Student: The target is a phosphodiester glycosidase domain-containing protein from Alphaproteobacteria.

Target sequence: MTGAPRAKALFLYLSAMLGLVSGTASAHAACQRTQIEGARYVVCEFKASDSIELFLRDDAGANIGQFDRVRKTLAARGRQLVFAMNAGMYHDDRSPVGLYVENGREVQRISTANGWGNFSLKPNGVFFITDDGAGVLETDQYIRSKIKPRFATQSGPMLVIDGKLHHRFLKDATSRYRRNGVGVDGDRVVFAISDDAVTFHQFGRAFRDVFKTPNALYLDGSISRLFAPNLRRYDFGFPMGPIVGVSIPSQNDR

Starting binder: MFRNSKQEKEFLEAFIKALKKRFPNMSPKLLAQIEAFKQAVKEGFLSLDEAIFLILKSMHAQGVITEKEEEKIEMKAMKELRYAQQKI

The predicted pose of the binder on its target:
Amino acid sequence: MTGAPRAKALFLYLSAMLGLVSGTASAHAACQRTQIEGARYVVCEFKASDSIELFLRDDAGANIGQFDRVRKTLAARGRQLVFAMNAGMYHDDRSPVGLYVENGREVQRISTANGWGNFSLKPNGVFFITDDGAGVLETDQYIRSKIKPRFATQSGPMLVIDGKLHHRFLKDATSRYRRNGVGVDGDRVVFAISDDAVTFHQFGRAFRDVFKTPNALYLDGSISRLFAPNLRRYDFGFPMGPIVGVSIPSQNDR
Amino acid sequence: MFRNSKQEKEFLEAFIKALKKRFPNMSPKLLAQIEAFKQAVKEGFLSLDEAIFLILKSMHAQGVITEKEEEKIEMKAMKELRYAQQKI
């Protein structure tokens, strides 16, 4: 162990500078492992112009619910799935709890109701994709914006609202769970999942301070699943409701 | 590897206890499988939601619960977990 990790790291650094500076095109990096305040995360960053879509039901009306079904759907369109995550809360029949829009069609209307659980830990919010970009907005802000999205999913709580943590998050809380969410800053769309149990305050600070996303939304802590082939990460479980996926053109299409 | 929290481990313990009470005639082999999944969560090889999935699938495969019962138990557990997470 004496000095070998540092010599290996220096060698890799010099090799990377020579090779990458010589103009090799960067592969689109889907996901990376990172640590924030001693907790392990997977962070997957995209541009709003990337092919970010929501998936709920197939053409026959059957629930998609699984990453393999999303992958096969996209493969039939000549596309390769490079990232997927659960994307909002759902009922027993996997229908969305709140607003859901797919390909411009509103499947479920926005909720302003009071209630139980994380979805109703107001403020809650909407993640959306339009022809011009992407965003996360608190629910009343979303309604006032009159946005007509291609894709939208409502979830809760908000993690970060215009640069500030959700007001109910306690710095000294001890309630720790695996969590997943999405944040947006301009054209940056950042998905994250914790592999260690964290508080809401810790999770919100990751989006505010590290990912630097002034608006961020909690997706579902009880279901925190990731499809990330570049990390060989293929989470499994019961069928989900809404799924967010990012795809690229398949190389084998030709 | 996961570092599952005390809350997540306690939730799983309570979930298993409720299953044993509701389905008191589970075979010793199934009970041993359930205990192995609980231990895997303690050791960080499984997350809480993965363990719930494997437990319920094992119970269904061995005829203890129907597919409809499996779905209802899963969704009730998820609702309870979402409610627990709201308590900051």

Tutor: All structures and outcomes here are model predictions, not experimental findings.

Student: What does p.Met1Asp do? The backbone of binder Met1 hydrogen-bonds to target Arg40.

Tutor: It comes out behind the starting binder in the prediction. Aspartate rests against target Gly38 and Asp196, the Arg40 bond disappears, and binder Phe2 loses its packing. An acid beside Asp196 may unsettle this loop.

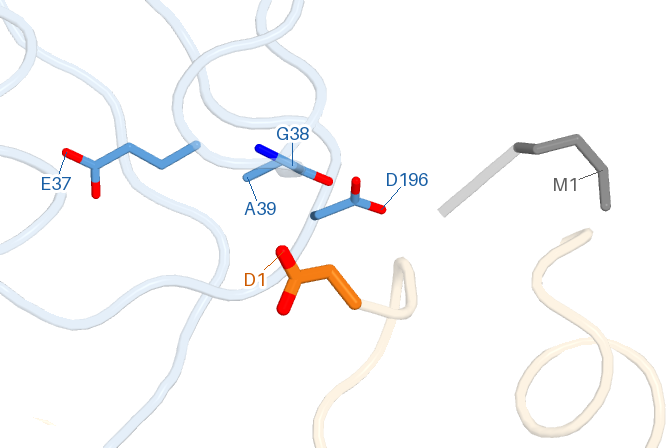
The p.Met1Asp change, old side chain gray and new orange, with target Glu37, Gly38 and Asp196 in blue. Throughout, dashed lines are the polar contacts of just the one model drawn; the text counts only contacts that most of the models share.

Student: What about p.Asp49Lys/p.Glu74Arg/p.Met78Leu/p.Leu81Ala? Binder Asp49 forms salt bridges with target Arg178 and Arg225, and Glu74 with target Arg94. Met78 touches target Ser222 and Ile223, and Leu81 target Tyr177 and Ser222.

Tutor: This is predicted to be strongly deleterious, and the binder cannot be placed reliably. Positive charges facing arginines, plus reduced packing, could explain it, but no single change can be blamed.

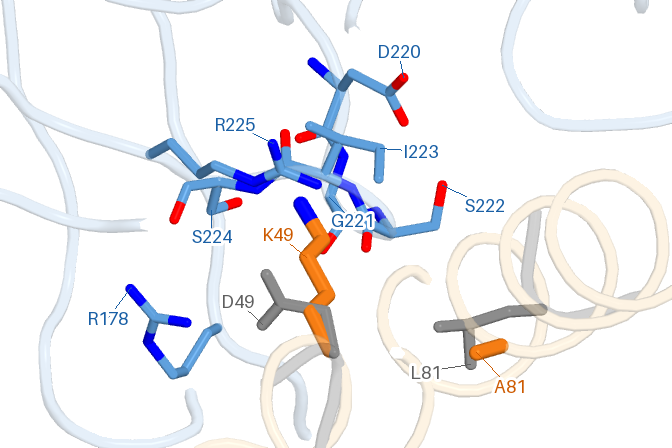
The p.Asp49Lys/p.Leu81Ala changes overlaid on the earlier pose, near target Arg178, Ser222 and Arg225.

Student: And p.Phe2Val? In the binder's opening loop, Phe2 lies against target Arg178 and Asp195.

Tutor: The prediction puts it behind. Valine gains a backbone hydrogen bond with target Ala197 but loses both packing partners, probably because it lacks the ring's reach.

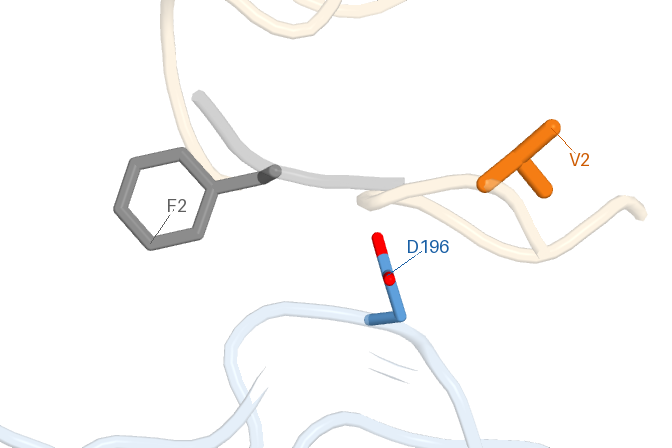
The p.Phe2Val change beside target Asp196.

Student: In the binder's first helix, Glu8 touches target Tyr177 and hydrogen-bonds to the target backbone at Arg178. How does p.Glu8Tyr fare?

Tutor: It is predicted to be deleterious. Tyrosine keeps both interactions, but binder Phe2 loses target Asp195, and binder Arg3 loses its backbone bond to target Ala197. The larger side chain may displace the opening loop.

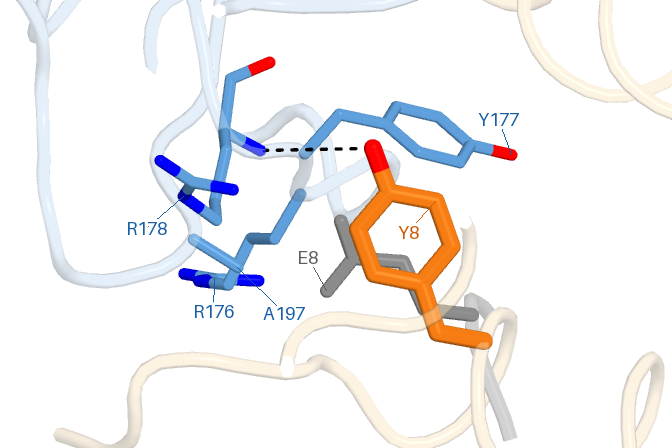
The p.Glu8Tyr change with target Arg176, Tyr177, Arg178 and Ala197.

Student: What happens with p.Asp49Asn, at the third-helix aspartate that pairs with target Arg178 and Arg225?

Tutor: It comes out ahead in the prediction and becomes the best design so far. Both salt bridges go, but asparagine hydrogen-bonds to the backbone of target Ser222, and binder Gln85 gains a bond to that of target Gly221. A neutral amide can donate a hydrogen bond, which may suit this target loop better than a carboxylate does.

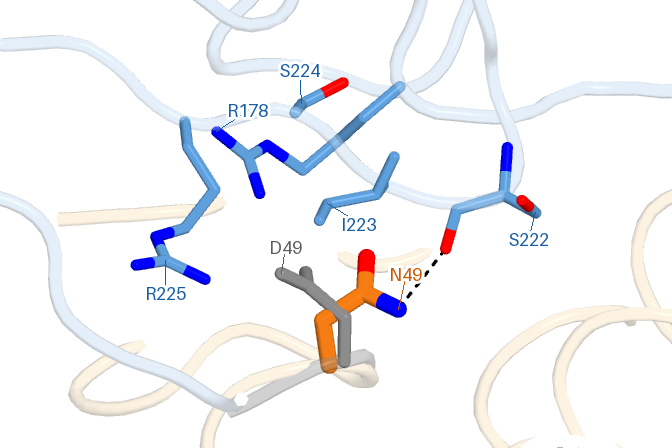
The p.Asp49Asn change among target Arg178, Ser222 and Arg225.

Student: Keeping Asn49, what of p.Ser5Gly/p.Gln33Asp/p.Glu74Tyr/p.Tyr83Arg? Binder Ser5 touches target Arg176 and bonds to its backbone, while Glu74 pairs with target Arg94 and touches target Phe238. Gln33 and Tyr83 have no consistent target partner here.

Tutor: The set is predicted to be beneficial, so all four join Asn49 in the best design so far. Binder Gly5 only grazes the target, Tyr74 lies against target Phe238, and Asp33 and Arg83 make no lasting contact. Binder Glu71 takes over the bridge to target Arg94, and Phe2 reaches target Arg233. That handover may allow aromatic packing without sacrificing a charge pair, though the credit cannot be divided.

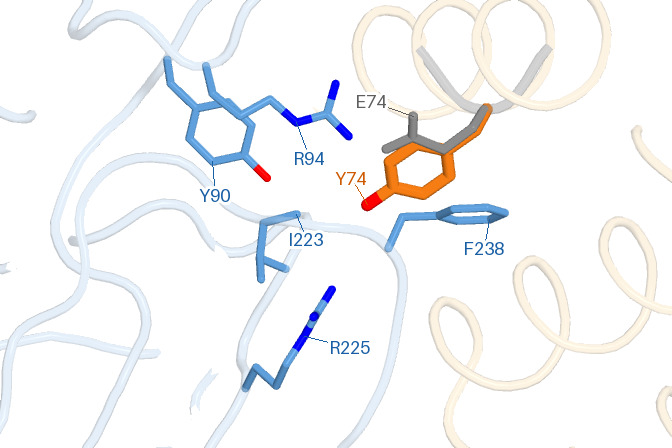
The p.Glu74Tyr change with target Tyr90, Arg94 and Phe238.

Student: Does p.Ser47Thr matter? This binder loop serine just brushes target Arg178.

Tutor: It is predicted to be neutral, so serine stays. Threonine fits against that arginine, but its extra methyl apparently adds little.

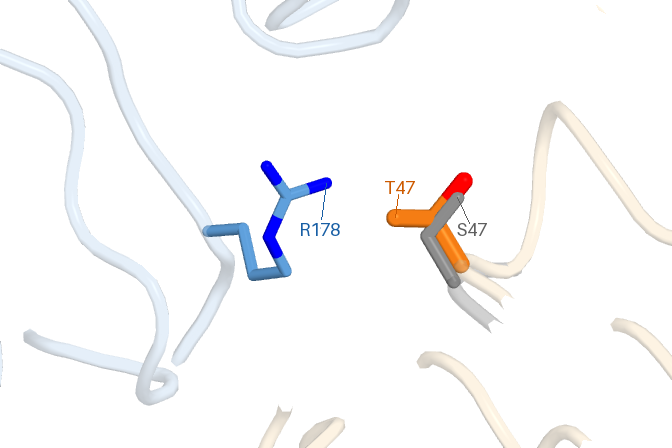
The p.Ser47Thr change next to target Arg178.

Student: And p.Glu71Tyr, at the fourth-helix glutamate now paired with target Arg94?

Tutor: That design falls behind in the prediction. Tyrosine touches target Arg94 and Phe238 and hydrogen-bonds to Arg94 and the target's Pro239 backbone. These contacts seem not to repay the lost salt bridge, and binder Phe2 also loses target Arg233.

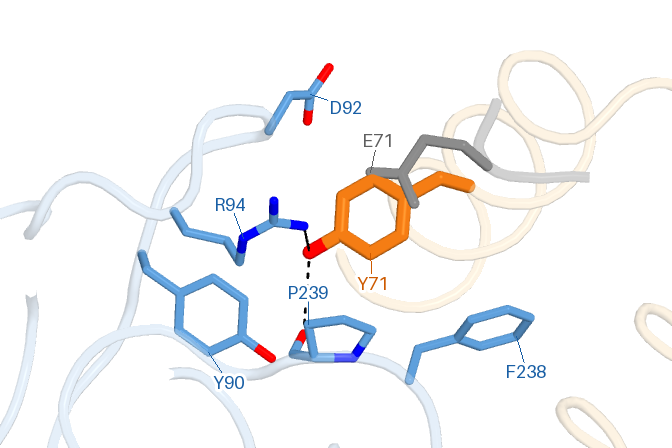
The p.Glu71Tyr change near target Arg94, Phe238 and Pro239.

Student: One turn along, binder Met75 rests on target Asp92. What does p.Met75Arg do?

Tutor: Its predicted effect is deleterious. Arginine still touches Asp92 but forms no salt bridge, and it sits close to target Arg94. Repulsion from that neighbor probably outweighs any attraction to the acid.

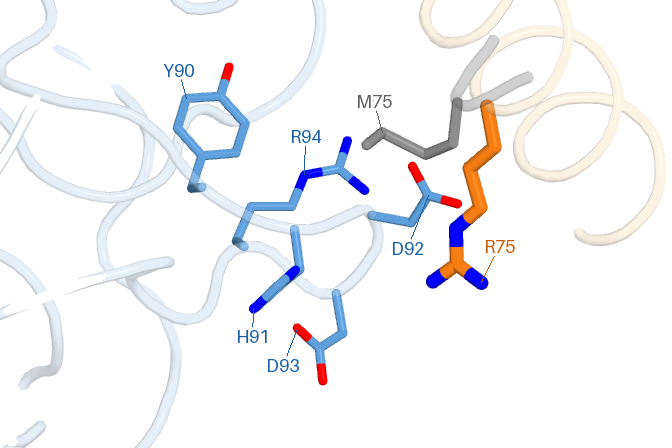
The p.Met75Arg change with target Asp92, Asp93 and Arg94.

Student: How about p.Phe2Ile/p.Glu8Asp/p.Leu46Glu/p.Leu56Ile? Binder Phe2 contacts target Arg178, Asp195 and Arg233, and Glu8 target Tyr177 and the Arg178 backbone. Leu46 skims target Phe236, while Leu56 meets target Phe238.

Tutor: Together they come out behind in the prediction. Binder Ile2 retains only target Arg178, and Asp8 loses the backbone bond. Glu46 has no stable partner, while Ile56 still meets target Phe238. Shorter reach at positions 2 and 8 is a plausible cause, but neither change is isolated.

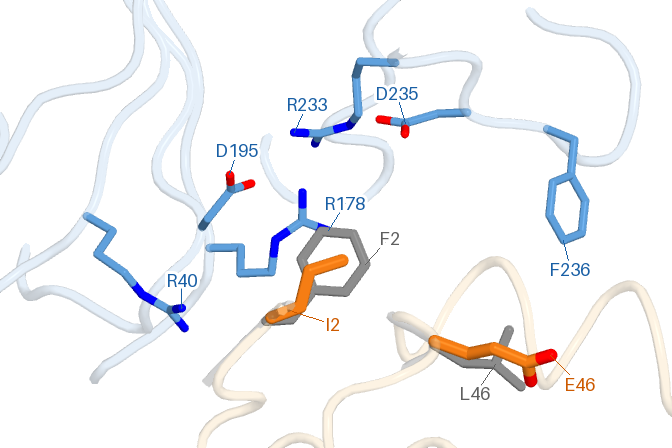
The p.Phe2Ile/p.Leu46Glu changes with target Arg178, Asp195, Arg233 and Phe236.

Student: In the third helix, binder Phe53 lies along target Phe236, Gly237 and Phe238. What follows from p.Phe53Tyr?

Tutor: It comes out level with the best design so far and is not kept. Tyrosine covers the same residues, suggesting that the ring does the work.

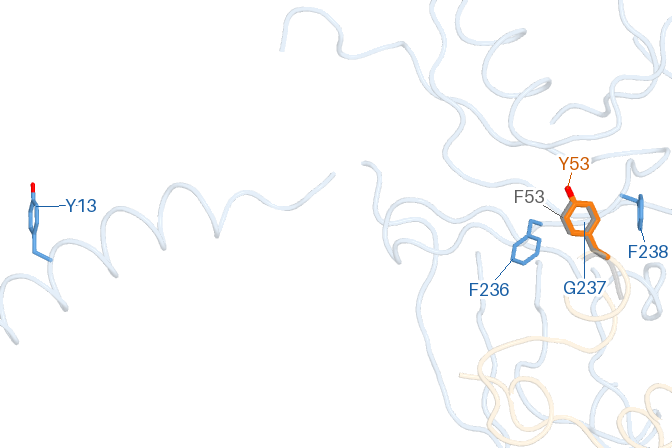
The p.Phe53Tyr change beside target Phe236, Gly237 and Phe238.

Student: And p.Leu56Val, where the binder's leucine touches target Phe238?

Tutor: Valine comes out behind in the prediction. It still reaches that ring, though a shorter side chain may pack less snugly, and valine is generally less comfortable in helices. Binder Ile88 also loses target Leu170.

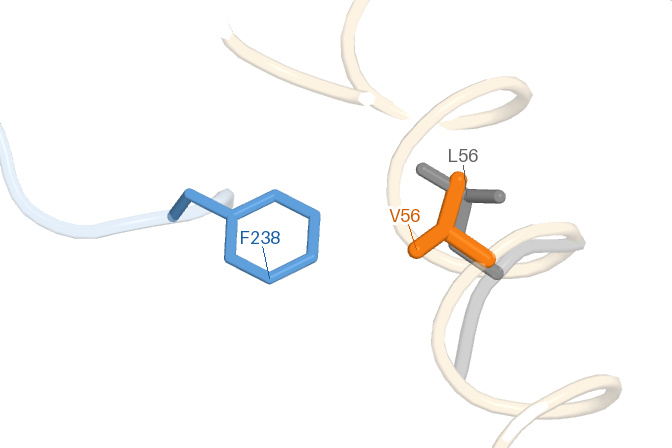
The p.Leu56Val change against target Phe238.

Student: What about p.Gln86Met? At the end of the fourth helix, binder Gln86 only brushes target Gly117, Asn118, Ser120 and Leu121.

Tutor: The prediction is neutral, and glutamine stays. Methionine settles on target Leu121, while binder Met1 loses its bond to target Arg40. The gain may be small or offset.

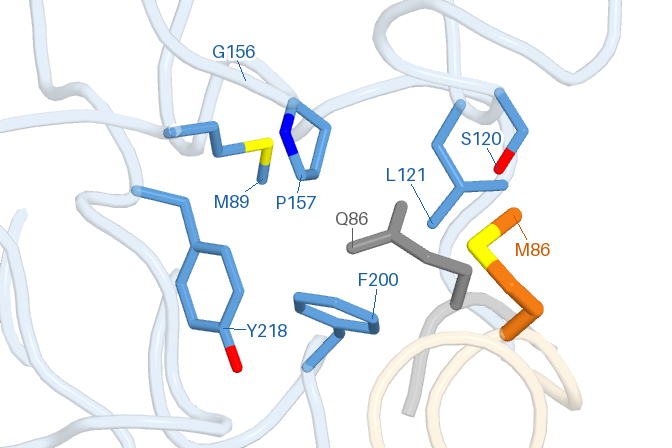
The p.Gln86Met change near target Ser120, Leu121 and Tyr218.

Student: Binder Gln62, in the third helix, has no regular contact with the target. How does p.Gln62Asn do?

Tutor: It is predicted to be neutral and is not carried forward. Asparagine finds no partner either, which probably explains the tie.

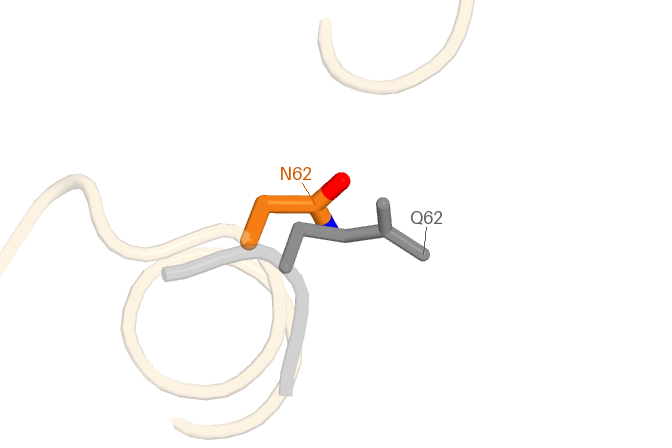
The p.Gln62Asn change, with no target residue near enough to show.

Student: What of p.Phe2Tyr/p.Asn49Asp/p.Phe53Tyr/p.Ser58Ala? Binder Phe2 touches target Arg178, Asp195 and Arg233, and Asn49 bonds to the target's Ser222 backbone. Phe53 covers target Phe236 through Phe238, and Ser58 has no settled contact.

Tutor: The combination comes out about even in the prediction, so none is kept. Binder Tyr2 trades target Arg233 for a hydrogen bond to target Asp235, and Asp49 bridges to target Arg225. Tyr53 keeps the same partners and Ala58 gains none, but binder Arg82 loses target Asp220 and Ser222. Gains and losses may cancel, so this does not overturn asparagine's advantage when changed alone.

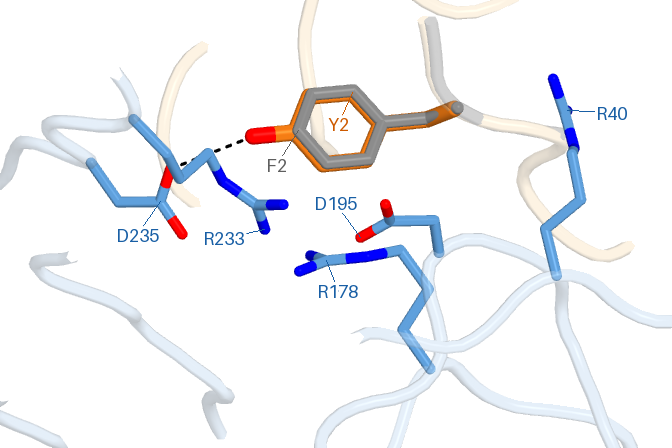
The p.Phe2Tyr change with target Arg178, Asp195, Arg233 and Asp235.

Student: Which design is best overall?

Tutor: The one carrying p.Ser5Gly/p.Gln33Asp/p.Asp49Asn/p.Glu74Tyr/p.Tyr83Arg. It comes out far ahead of the start in the prediction, with a confidently modelled interface.

Its sequence: MFRNGKQEKEFLEAFIKALKKRFPNMSPKLLADIEAFKQAVKEGFLSLNEAIFLILKSMHAQGVITEKEEEKIYMKAMKELRRAQQKI

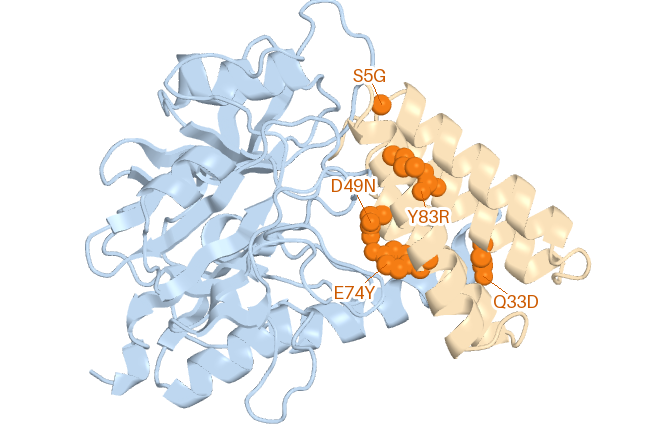
The whole final complex, target pale blue and binder pale orange, with side chains that differ from the start as orange spheres.

Student: So what does this target want from a binder?

Tutor: The predictions favor an aromatic ring at binder position 2 against target Arg178 and Asp195, glutamate at 8 reaching the Arg178 backbone, and a neutral amide at 49 for the target's Ser222 backbone. Near target Arg94, they favor an acid at 71 and methionine over arginine at 75. Around target Phe238, they favor phenylalanine or tyrosine at 53 and leucine at 56, with tyrosine at 74 supported only as part of a group.

The modelled interface also pairs binder Arg3, Lys79 and Arg82 with target Asp196, Asp92 and Asp220, respectively, and bonds binder Gln85 to target Tyr218, though no design changes those positions.

The predictions argue against aspartate at binder position 1, smaller side chains at 2 or 56, tyrosine at 8 or 71, and added positive charge beside target Arg94.